Reading the swaps in an antibody against a RelE/ParE family toxin

The target is a type II toxin-antitoxin system RelE/ParE family toxin from Chryseobacterium.

Target sequence: MKSAVNMLIEITEKAEQDLEKIDEYLLNRWNNKVLINFYDQLESVLENIASGKIVYQSFENSDYSKVLISKHNTLVYHKSLEKITILRIINNFQSEEKKKL

Starting antibody Fv: VH: QVQLVQSGAEVKKPGASVKVSCKASGYTNFRYVISWVRQAPGQGIEWMGWIDLKSGATNYAQKVQGRVTMTTDRSTSTAYMDLRSLRSDDTAVYYCARDFAPSPDVIPYFLQLRVWGQGTTVTVSS VL: DVVMTQSPLSLPVTLGQPASISCRSSQSLLDSDGLTFLNWFQQRPGQSPRRLIYKASNRASGVPDRFSGSGSGTDFTLKISRVEAEDVGFYYCMQNLQLPPTFGGGTKVEIK

This is the structural model for those sequences.
């Protein structure tokens, strides 16, 4: 039986900045439950991408893909044979300028 | 998926020390905490502490406080656990495990031990 | 430290039949936000543990739906609705409400 693909996960500097803002917002405005649920959802999405069993929508007609983490956030990523690169973690309700890669 | 690859088995005498490595490929700039746990033969699982791969911050279980040092090498995404003054009851399989951790203040709530290394057998005998 | 107590210590099962494992904590694992900090792990023979259930009732990715977790407060249950041969091994509960995270003593599931 073919083993599960061993995927490397990388994050861009811009996506890391996106996460820092999400962490601050969720910790300051909400509570531990919301923060924990966000990271559980993020990990679940990354595992689905790595499995290769789910095909997600193209991001802006590019080679990149997008998928909802929650109703508030969208993951933008690129997947190659060996790695997943997290490009952005977008707030769905912010301006289009802030959603640019 | 993501793999944690640990160093090989060790045989030590009482009073020696051991340093186990855990390589977390692809995580140098992602928010991961590495826990170290051990499982003695025929016994349960015991948590030893965590280290934040990005900052190097640590928290040690009281039972091993003073005998353990956890460190990181950020350039290779590798965590290390150094256990000193070994005793026969330190004989166990040592595991590293990975979690996400946005800040130290919330770490207990995130310690779900989501991904495990393959284990490193450490045998302490005279 | 929070003491975690599992029962039974050994659970012989028949293939295709249900199995149930209990875990009790020495104090409530429910926090003020309504989360329950209880996890279940499976350790197949010769393998590392893997996460099955988190937050008492949520299945980890890739875990079959025959596994389910329930309970709150101090009493928790892991159920396998129809045991398969690959389910042989040890099962551990773990709390992560507070440091240090602590584990139950384990339950060995074996085919009789």
């Amino acid at each position: 039986m073919k083993s599960a693909v061993n995927m490397l996960i990388e994050i861009t500097e811009k996506a890391e900045q996106d996460l820092e803002k999400i962490d601050e917002y969720l910790l300051n405005r909400w509570n531990n439950k919301v923060l924990i649920n966000f990271y559980d959802q993020l990990e679940s999405v990354l595992e689905n991408i790595a499995s290769g069993k789910i095909v997600y929508q193209s991001f802006e007609n590019s080679d990149y893909s997008k998928v909802l983490i929650s109703k508030h956030n969208t993951l933008v990523y690129h997947k190659s044979l060996e790695k997943i690169t997290i490009l952005r973690i977008i707030n769905n309700f912010q301006s289009e300028e802030k959603k640019k890669l | 998926q993501v793999q944690l690859v640990q160093s090989g088995a060790e045989v030590k005498k009482p009073g020696a020390s051991v340093k186990v490595s855990c390589k977390a490929s692809g995580y140098t700039n992602f928010r991961y905490v590495i826990s170290w746990v051990r499982q003695a033969p025929g016994q349960g699982i015991e948590w030893m502490g965590w280290i934040d791969l990005k900052s190097g911050a640590t928290n040690y279980a009281q039972k091993v406080q003073g005998r353990v040092t956890m460190t990181t090498d950020r350039s290779t995404s590798t965590a290390y656990m150094d256990l000193r003054s070994l005793r026969s009851d330190d004989t166990a399989v040592y595991y590293c495990a990975r979690d996400f951790a946005p800040s130290p203040d919330v770490i207990p709530y995130f310690l779900q031990l989501r991904v495990w290394g393959q284990g490193t057998t450490v045998t302490v005998s005279s | 430290d929070v003491v975690m107590t599992q029962s039974p210590l050994s659970l012989p099962v028949t293939l295709g039949q249900p199995a149930s494992i209990s875990c009790r904590s020495s104090q409530s694992l429910l926090d003020s936000d309504g989360l329950t900090f209880l996890n279940w792990f499976q350790q197949r023979p010769g393998q590392s543990p893997r996460r099955l259930i988190y937050k008492a009732s949520n299945r980890a990715s890739g875990v079959p739906d025959r596994f389910s977790g329930s309970g709150s407060g101090t009493d928790f249950t892991l159920k396998i609705s129809r045991v398969e041969a690959e389910d042989v091994g040890f099962y551990y509960c773990m709390q992560n409400l507070q440091l240090p995270p602590t584990f139950g003593g384990g339950t060995k599931v074996e085919i009789k």

Every structure here, and every gain, loss or tie in binding, is a computed estimate and not a measurement.

Round 1 takes the starting design as its template; numbering is sequential along each chain, and residues not marked VH or VL are the target's. VH Phe110 rests against Leu35, Ile36 and Tyr39, and VL Ser61 hydrogen-bonds to Glu47. Is swapping VH phenylalanine 110 to tryptophan and VL serine 61 to arginine likely to strengthen binding?

Prediction: no, it probably weakens it. The variant finds no reliable placement. Either larger side chain could be crowding the interface.

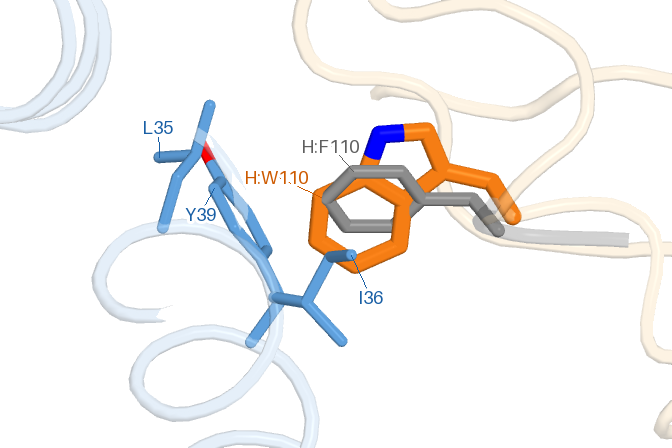
VH phenylalanine 110 to tryptophan beside Leu35, Ile36 and Tyr39, with the old side chain gray, the new one orange and target residues blue. Throughout, dashed lines are the polar contacts of just the one model drawn; some don't hold up in repeat predictions, and the text doesn't count them.

Round 2 repeats VH phenylalanine 110 to tryptophan and adds VH arginine 114 to isoleucine. VH Arg114 forms salt bridges with Asp40 and Glu43. Would you regret ordering this pair?

Prediction: probably; binding gets much worse. The pose is again uncertain. Isoleucine cannot pair with acids, which may compound any crowding from tryptophan.

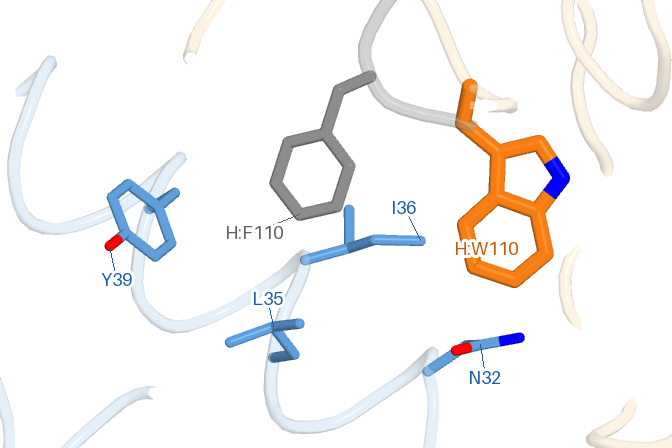
VH phenylalanine 110 to tryptophan, overlaid on the template's pose near Leu35, Ile36 and Tyr39.

Round 3 swaps VH glutamine 112 to lysine and VL phenylalanine 37 to tryptophan. The glutamine grazes Asp40, and the phenylalanine leans on Ile36. Would this variant lose its grip?

Prediction: no, its grip stays about the same, so the template stands. VH Lys112 bridges Asp40 and Glu43, and VL Trp37 still meets Ile36. But VH Arg114 trades Asp40 for Glu47, so the new charge may mostly redistribute existing pairings.

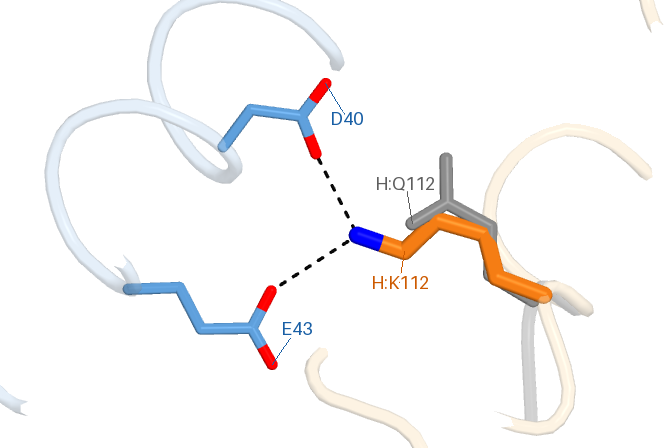
VH glutamine 112 to lysine, with Asp40 and Glu43.

Round 4 swaps VH phenylalanine 30 to valine and VL aspartate 33 to tyrosine. The ring lies against Ile11 and Ile86, the aspartate against Asn31. Is stronger binding likely?

Prediction: no, it probably weakens. No dependable pose emerges. Valine may be too short to reach the isoleucines, though the tyrosine could share the blame.

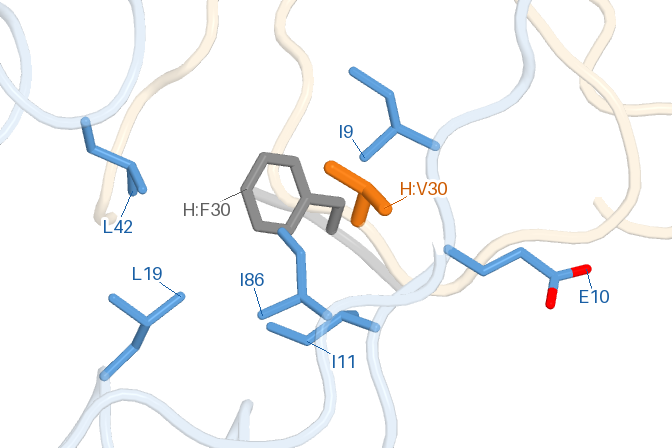
VH phenylalanine 30 to valine, near Ile9, Ile11 and Ile86.

Round 5 swaps VH threonine 28 to lysine and VH arginine 31 to lysine. The threonine has no lasting contact, while the arginine bridges Glu16, Glu20 and Asp23. Is this an order you would regret?

Prediction: no, binding improves, and this becomes the template. VH Lys28 brushes Ile9 and Ile11, and VH Lys31 keeps only the Asp23 bridge. These contacts do not explain the gain.

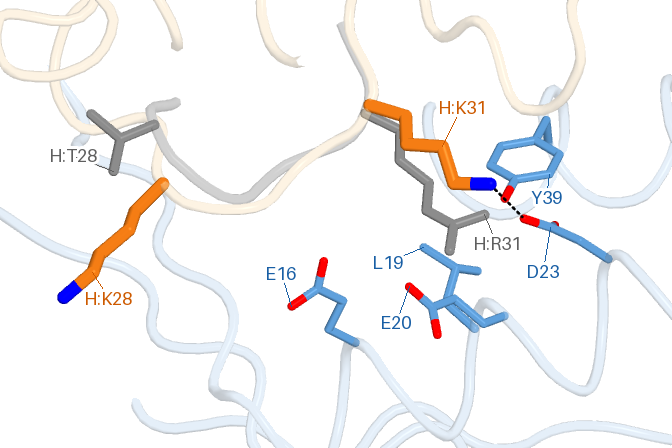
VH arginine 31 to lysine and threonine 28 to lysine, with Glu16, Glu20 and Asp23.

Round 6 swaps VH glycine 26 to leucine and VL phenylalanine 37 to valine. The glycine skims Leu8 and Ile9, and the phenylalanine touches Ile36. Would the grip loosen?

Prediction: no, it tightens, and both swaps join the template. VH Leu26 nestles against Asn6 and makes a backbone hydrogen bond with Ile9, while VH Tyr27 reaches Leu46. VL Val37 lets go of Ile36, and VH Lys31 of Asp23. The likely benefit is a closer fit of CDR-H1 along the target's strand.

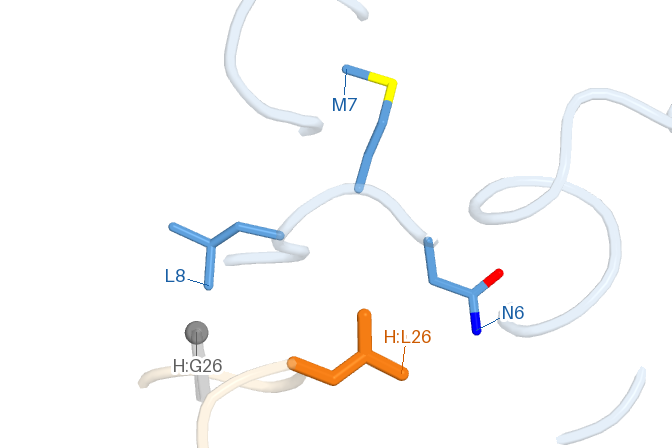
VH glycine 26 to leucine near Asn6, Met7 and Leu8, with the old binder overlaid on the new pose.

Round 7 swaps VH lysine 28 to threonine, tyrosine 109 to glycine and phenylalanine 110 to alanine. The lysine now lies against Glu10, its backbone bonded to Ile9 and Ile11. The tyrosine covers Asn32 and Ile36, and the phenylalanine Leu35, Ile36 and Tyr39. Is binding likely to strengthen?

Prediction: no, it probably weakens greatly. The model cannot place the variant with confidence. Removing both rings plausibly strips the hydrophobic cover from Ile36, though the threonine may also contribute.

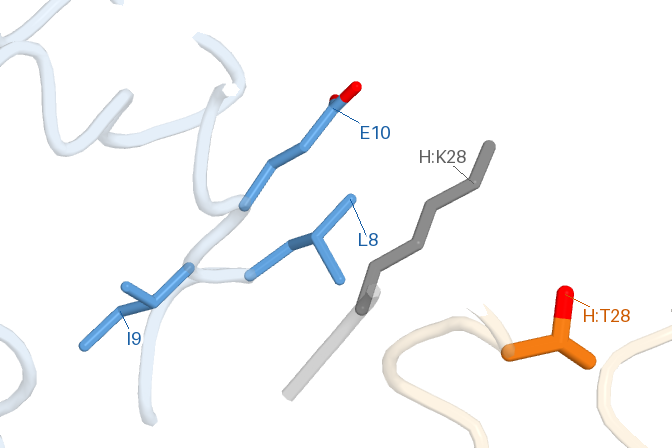
VH lysine 28 to threonine, overlaid on the template's pose near Leu8, Ile9 and Glu10.

Round 8 swaps VH leucine 26 to methionine and VH tyrosine 109 to aspartate, giving up the side chains that meet Asn6 and the Asn32–Ile36 patch, respectively. Would you regret ordering it?

Prediction: probably; binding gets far worse. The pose shifts, VH Met26 moves to Leu8 without the Ile9 bond, and VH Phe30 leaves Ile9, Glu10 and Leu46. VH Asp109 hydrogen-bonds to Asn32 but abandons Ile36, likely a poor neighbor for a carboxylate.

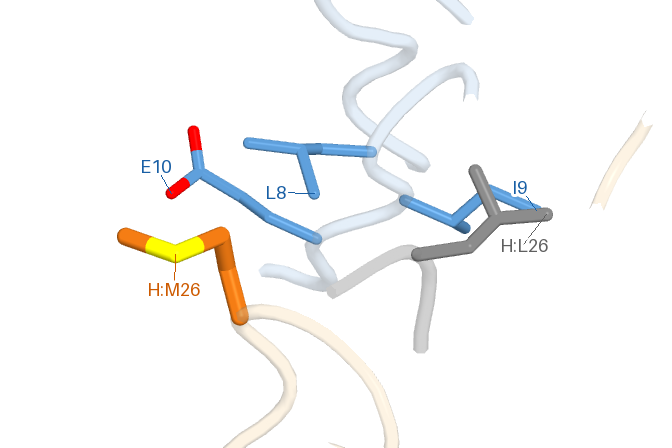
VH leucine 26 to methionine near Leu8, Ile9 and Glu10, with the old binder overlaid on the new pose.

Round 9 swaps VH leucine 26 to tryptophan, phenylalanine 30 to lysine and arginine 98 to lysine. The leucine holds Asn6 and Ile9, the phenylalanine spans Ile9, Glu10, Ile11 and Leu46, and the arginine bridges Glu43. Would this variant lose grip?

Prediction: yes, its grip loosens sharply. VH Trp26 settles on Leu8, VH Lys30 turns to Glu16, and VH Lys98 finds no steady partner. Both backbone bonds to Ile9 vanish, suggesting that the loop slips along the strand.

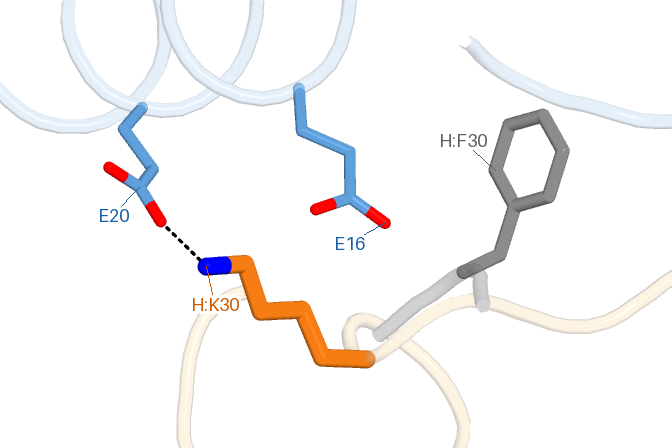
VH phenylalanine 30 to lysine near Glu16 and Glu20, with the old binder overlaid on the new pose.

Round 10 swaps VH phenylalanine 30 to alanine and VH tyrosine 109 to arginine. One ring sits between the strand and Leu46, the other over Asn32 and Ile36. Is stronger binding likely?

Prediction: no, it is probably much weaker. VH Arg109 keeps both neighbors, but VH Ala30 holds nothing, the pose moves and the Ile9 backbone bonds break. This hints that VH Phe30 anchors its loop.

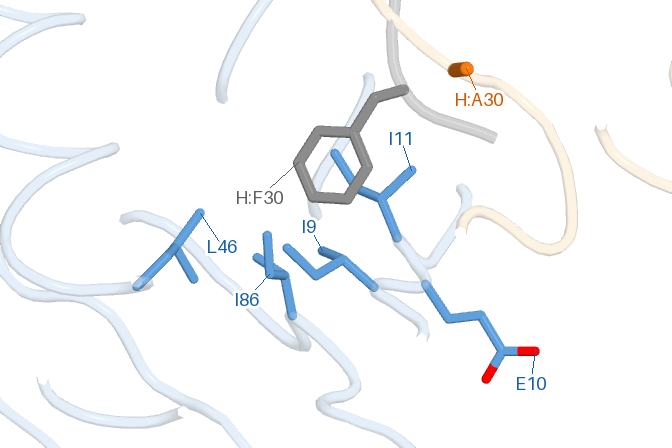
VH phenylalanine 30 to alanine, with Ile9, Ile11 and Leu46.

Round 11 replaces the same two rings, with the same contacts at stake: VH phenylalanine 30 to aspartate and VH tyrosine 109 to tryptophan. Would you regret this order?

Prediction: probably; binding drops steeply. No trustworthy pose appears. Position 109 stays aromatic, so a charge facing Ile9, Ile11 and Leu46 is the likelier culprit, although neither swap is tested alone.

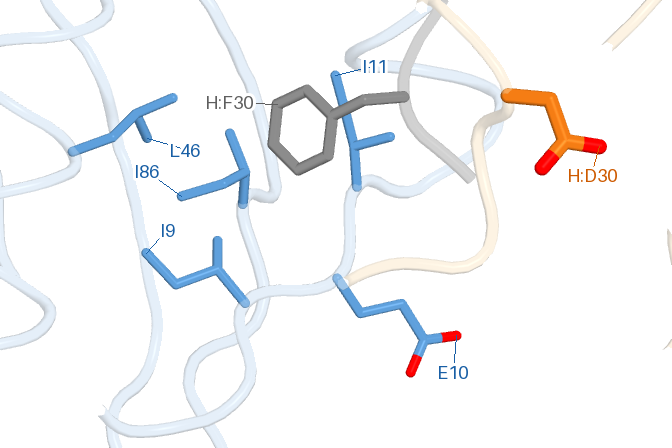
VH phenylalanine 30 to aspartate, overlaid on the template's pose near Ile9, Ile11 and Leu46.

Round 12 swaps VH tyrosine 27 to serine and VH phenylalanine 110 to glycine. The tyrosine touches Ile9 and Leu46, the phenylalanine Leu35, Ile36 and Tyr39. Would the grip loosen?

Prediction: no, it stays about the same, and the template is kept. VH Gly110 only grazes Ile36, but the pose shifts so that VH Ser25 and Ser27 take over backbone bonding to Ile9. This new register may offset the lost rings.

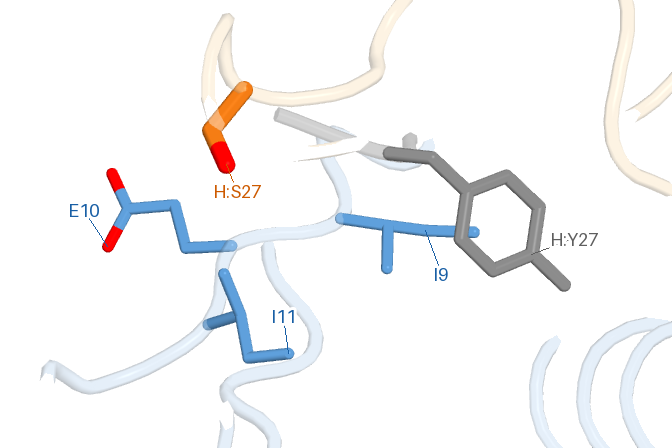
VH tyrosine 27 to serine near Ile9, Glu10 and Ile11, with the old binder overlaid on the new pose.

Round 13 swaps VH tyrosine 27 to glutamate and VL aspartate 33 to arginine. The tyrosine lies on Ile9 and Leu46, the aspartate on Asn31. Is this likely to strengthen binding?

Prediction: no, it probably weakens it considerably. The binding mode is unresolved. Glutamate would bring charge to a hydrophobic spot, and arginine might be repelled by the target's Lys33.

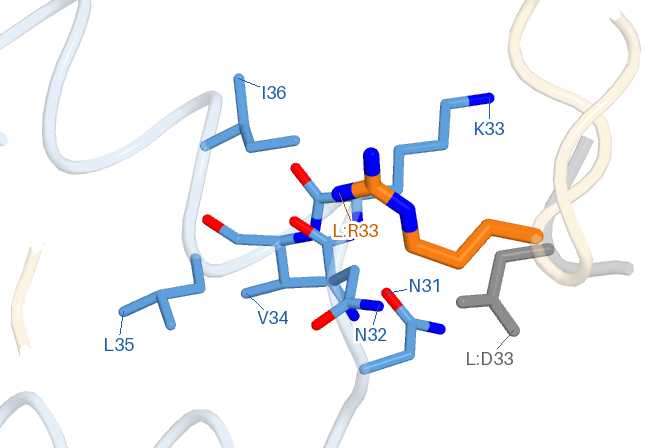
VL aspartate 33 to arginine, overlaid on the template's pose near Asn31, Asn32 and Lys33.

Round 14 swaps VH asparagine 29 to tyrosine and VH tyrosine 109 to serine. The asparagine lightly contacts Glu10, Ile11 and Glu16, and the tyrosine covers Asn32 and Ile36. Would ordering it bring regret?

Prediction: probably; binding gets much worse. Without a convincing pose, one can only suspect that the new ring crowds the strand or that serine leaves Ile36 exposed.

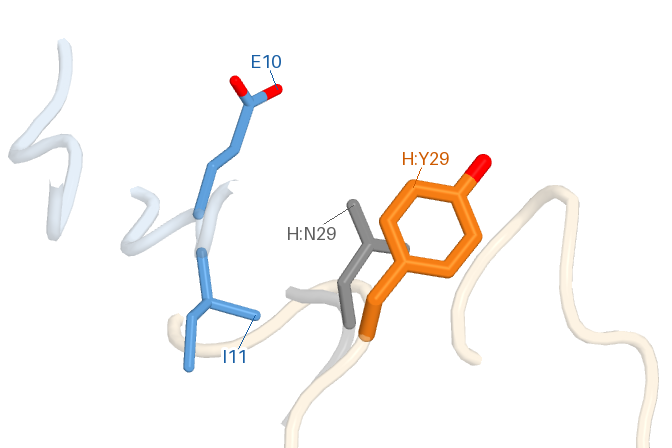
VH asparagine 29 to tyrosine, with Glu10 and Ile11.

Round 15 swaps VH leucine 26 to tyrosine, VH tyrosine 27 to phenylalanine and VL leucine 35 to methionine. The VH pair engages Asn6, Ile9 and Leu46, and the VL leucine touches Lys33. Would this variant lose grip?

Prediction: yes, by a wide margin. VL Met35 adds Ile36, but VH Tyr26 only skims the strand, VH Phe27 moves to Glu10, and VH Lys28 loses its backbone bonds to Ile9 and Ile11. Conservative-looking swaps seem enough to upset the strand pairing.

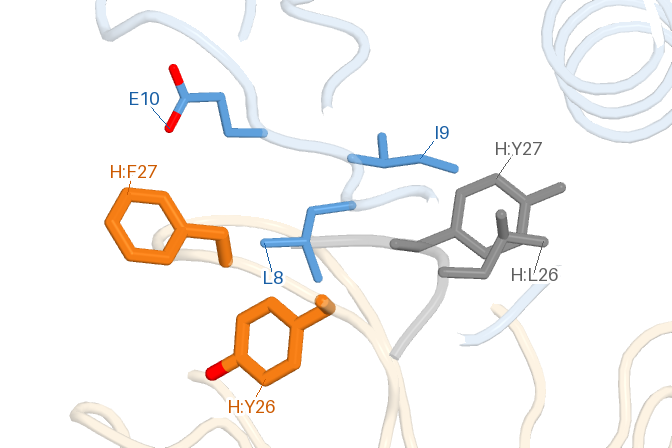
VH leucine 26 to tyrosine and tyrosine 27 to phenylalanine near Leu8, Ile9 and Glu10, with the old binder overlaid on the new pose.

Round 16 swaps VH proline 102 to valine, serine 103 to proline and phenylalanine 110 to methionine. The proline meets Asp23, Leu35 and Tyr39, the serine has no steady partner, and the phenylalanine covers Leu35, Ile36 and Tyr39. Is stronger binding likely?

Prediction: yes, likely, and all three are kept. VH Val102 retains Leu35 and Tyr39, VH Pro103 reaches Asp23 and Leu27, and VH Met110 holds Ile36 and Tyr39. VH Lys31 regains Asp23 and engages Leu19 and Tyr39, though VH Arg114 loses its Glu43 bridge. Broader coverage of the helices may explain the gain.

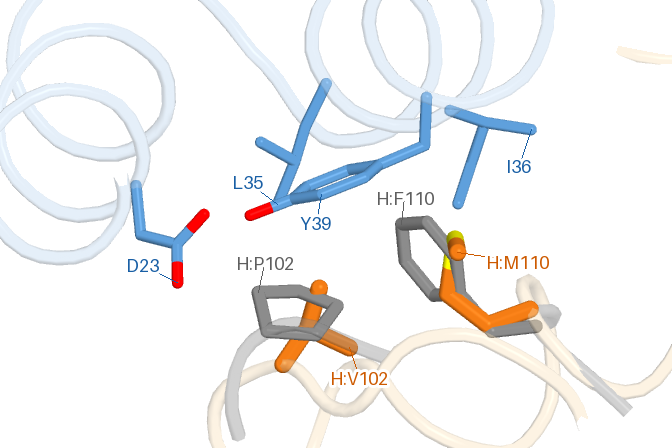
VH proline 102 to valine and phenylalanine 110 to methionine, with Asp23, Leu35, Ile36 and Tyr39.

This design, combining rounds 5, 6 and 16, is the best overall, with a confidently modelled interface and far better predicted binding than the start.

Final sequence: VH: QVQLVQSGAEVKKPGASVKVSCKASLYKNFKYVISWVRQAPGQGIEWMGWIDLKSGATNYAQKVQGRVTMTTDRSTSTAYMDLRSLRSDDTAVYYCARDFAVPPDVIPYMLQLRVWGQGTTVTVSS VL: DVVMTQSPLSLPVTLGQPASISCRSSQSLLDSDGLTVLNWFQQRPGQSPRRLIYKASNRASGVPDRFSGSGSGTDFTLKISRVEAEDVGFYYCMQNLQLPPTFGGGTKVEIK

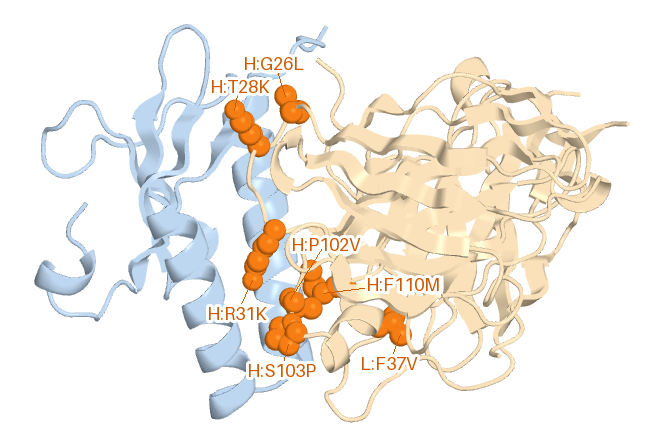
The whole final complex, with the target pale blue, the binder pale orange and side chains that differ from the start as orange spheres.

What does this target want? Since swaps always come in groups, single positions are judged by inference. The predictions favor backbone pairing with Ile9 and Ile11, supplied by VH Leu26 and Lys28, with aromatic VH Tyr27 and Phe30 linking that strand to Leu46. On the helices they favor nonpolar cover for Leu27, Leu35, Ile36 and Tyr39, from VH Phe100, Val102, Pro103, Tyr109 and Met110. Positive side chains suit the acids: VH Lys54 at Glu16 and Glu20, VH Lys31 at Asp23, VH Arg98 at Glu43, and VH Arg114 and VL Lys55 at Asp40.

The predictions disfavor replacing VH Phe30 or Tyr109, enlarging VH Leu26, putting tryptophan at VH 110, and setting acidic side chains against the hydrophobic patches. Extra salt bridges do not guarantee better predicted binding, especially when the strand pairing is lost.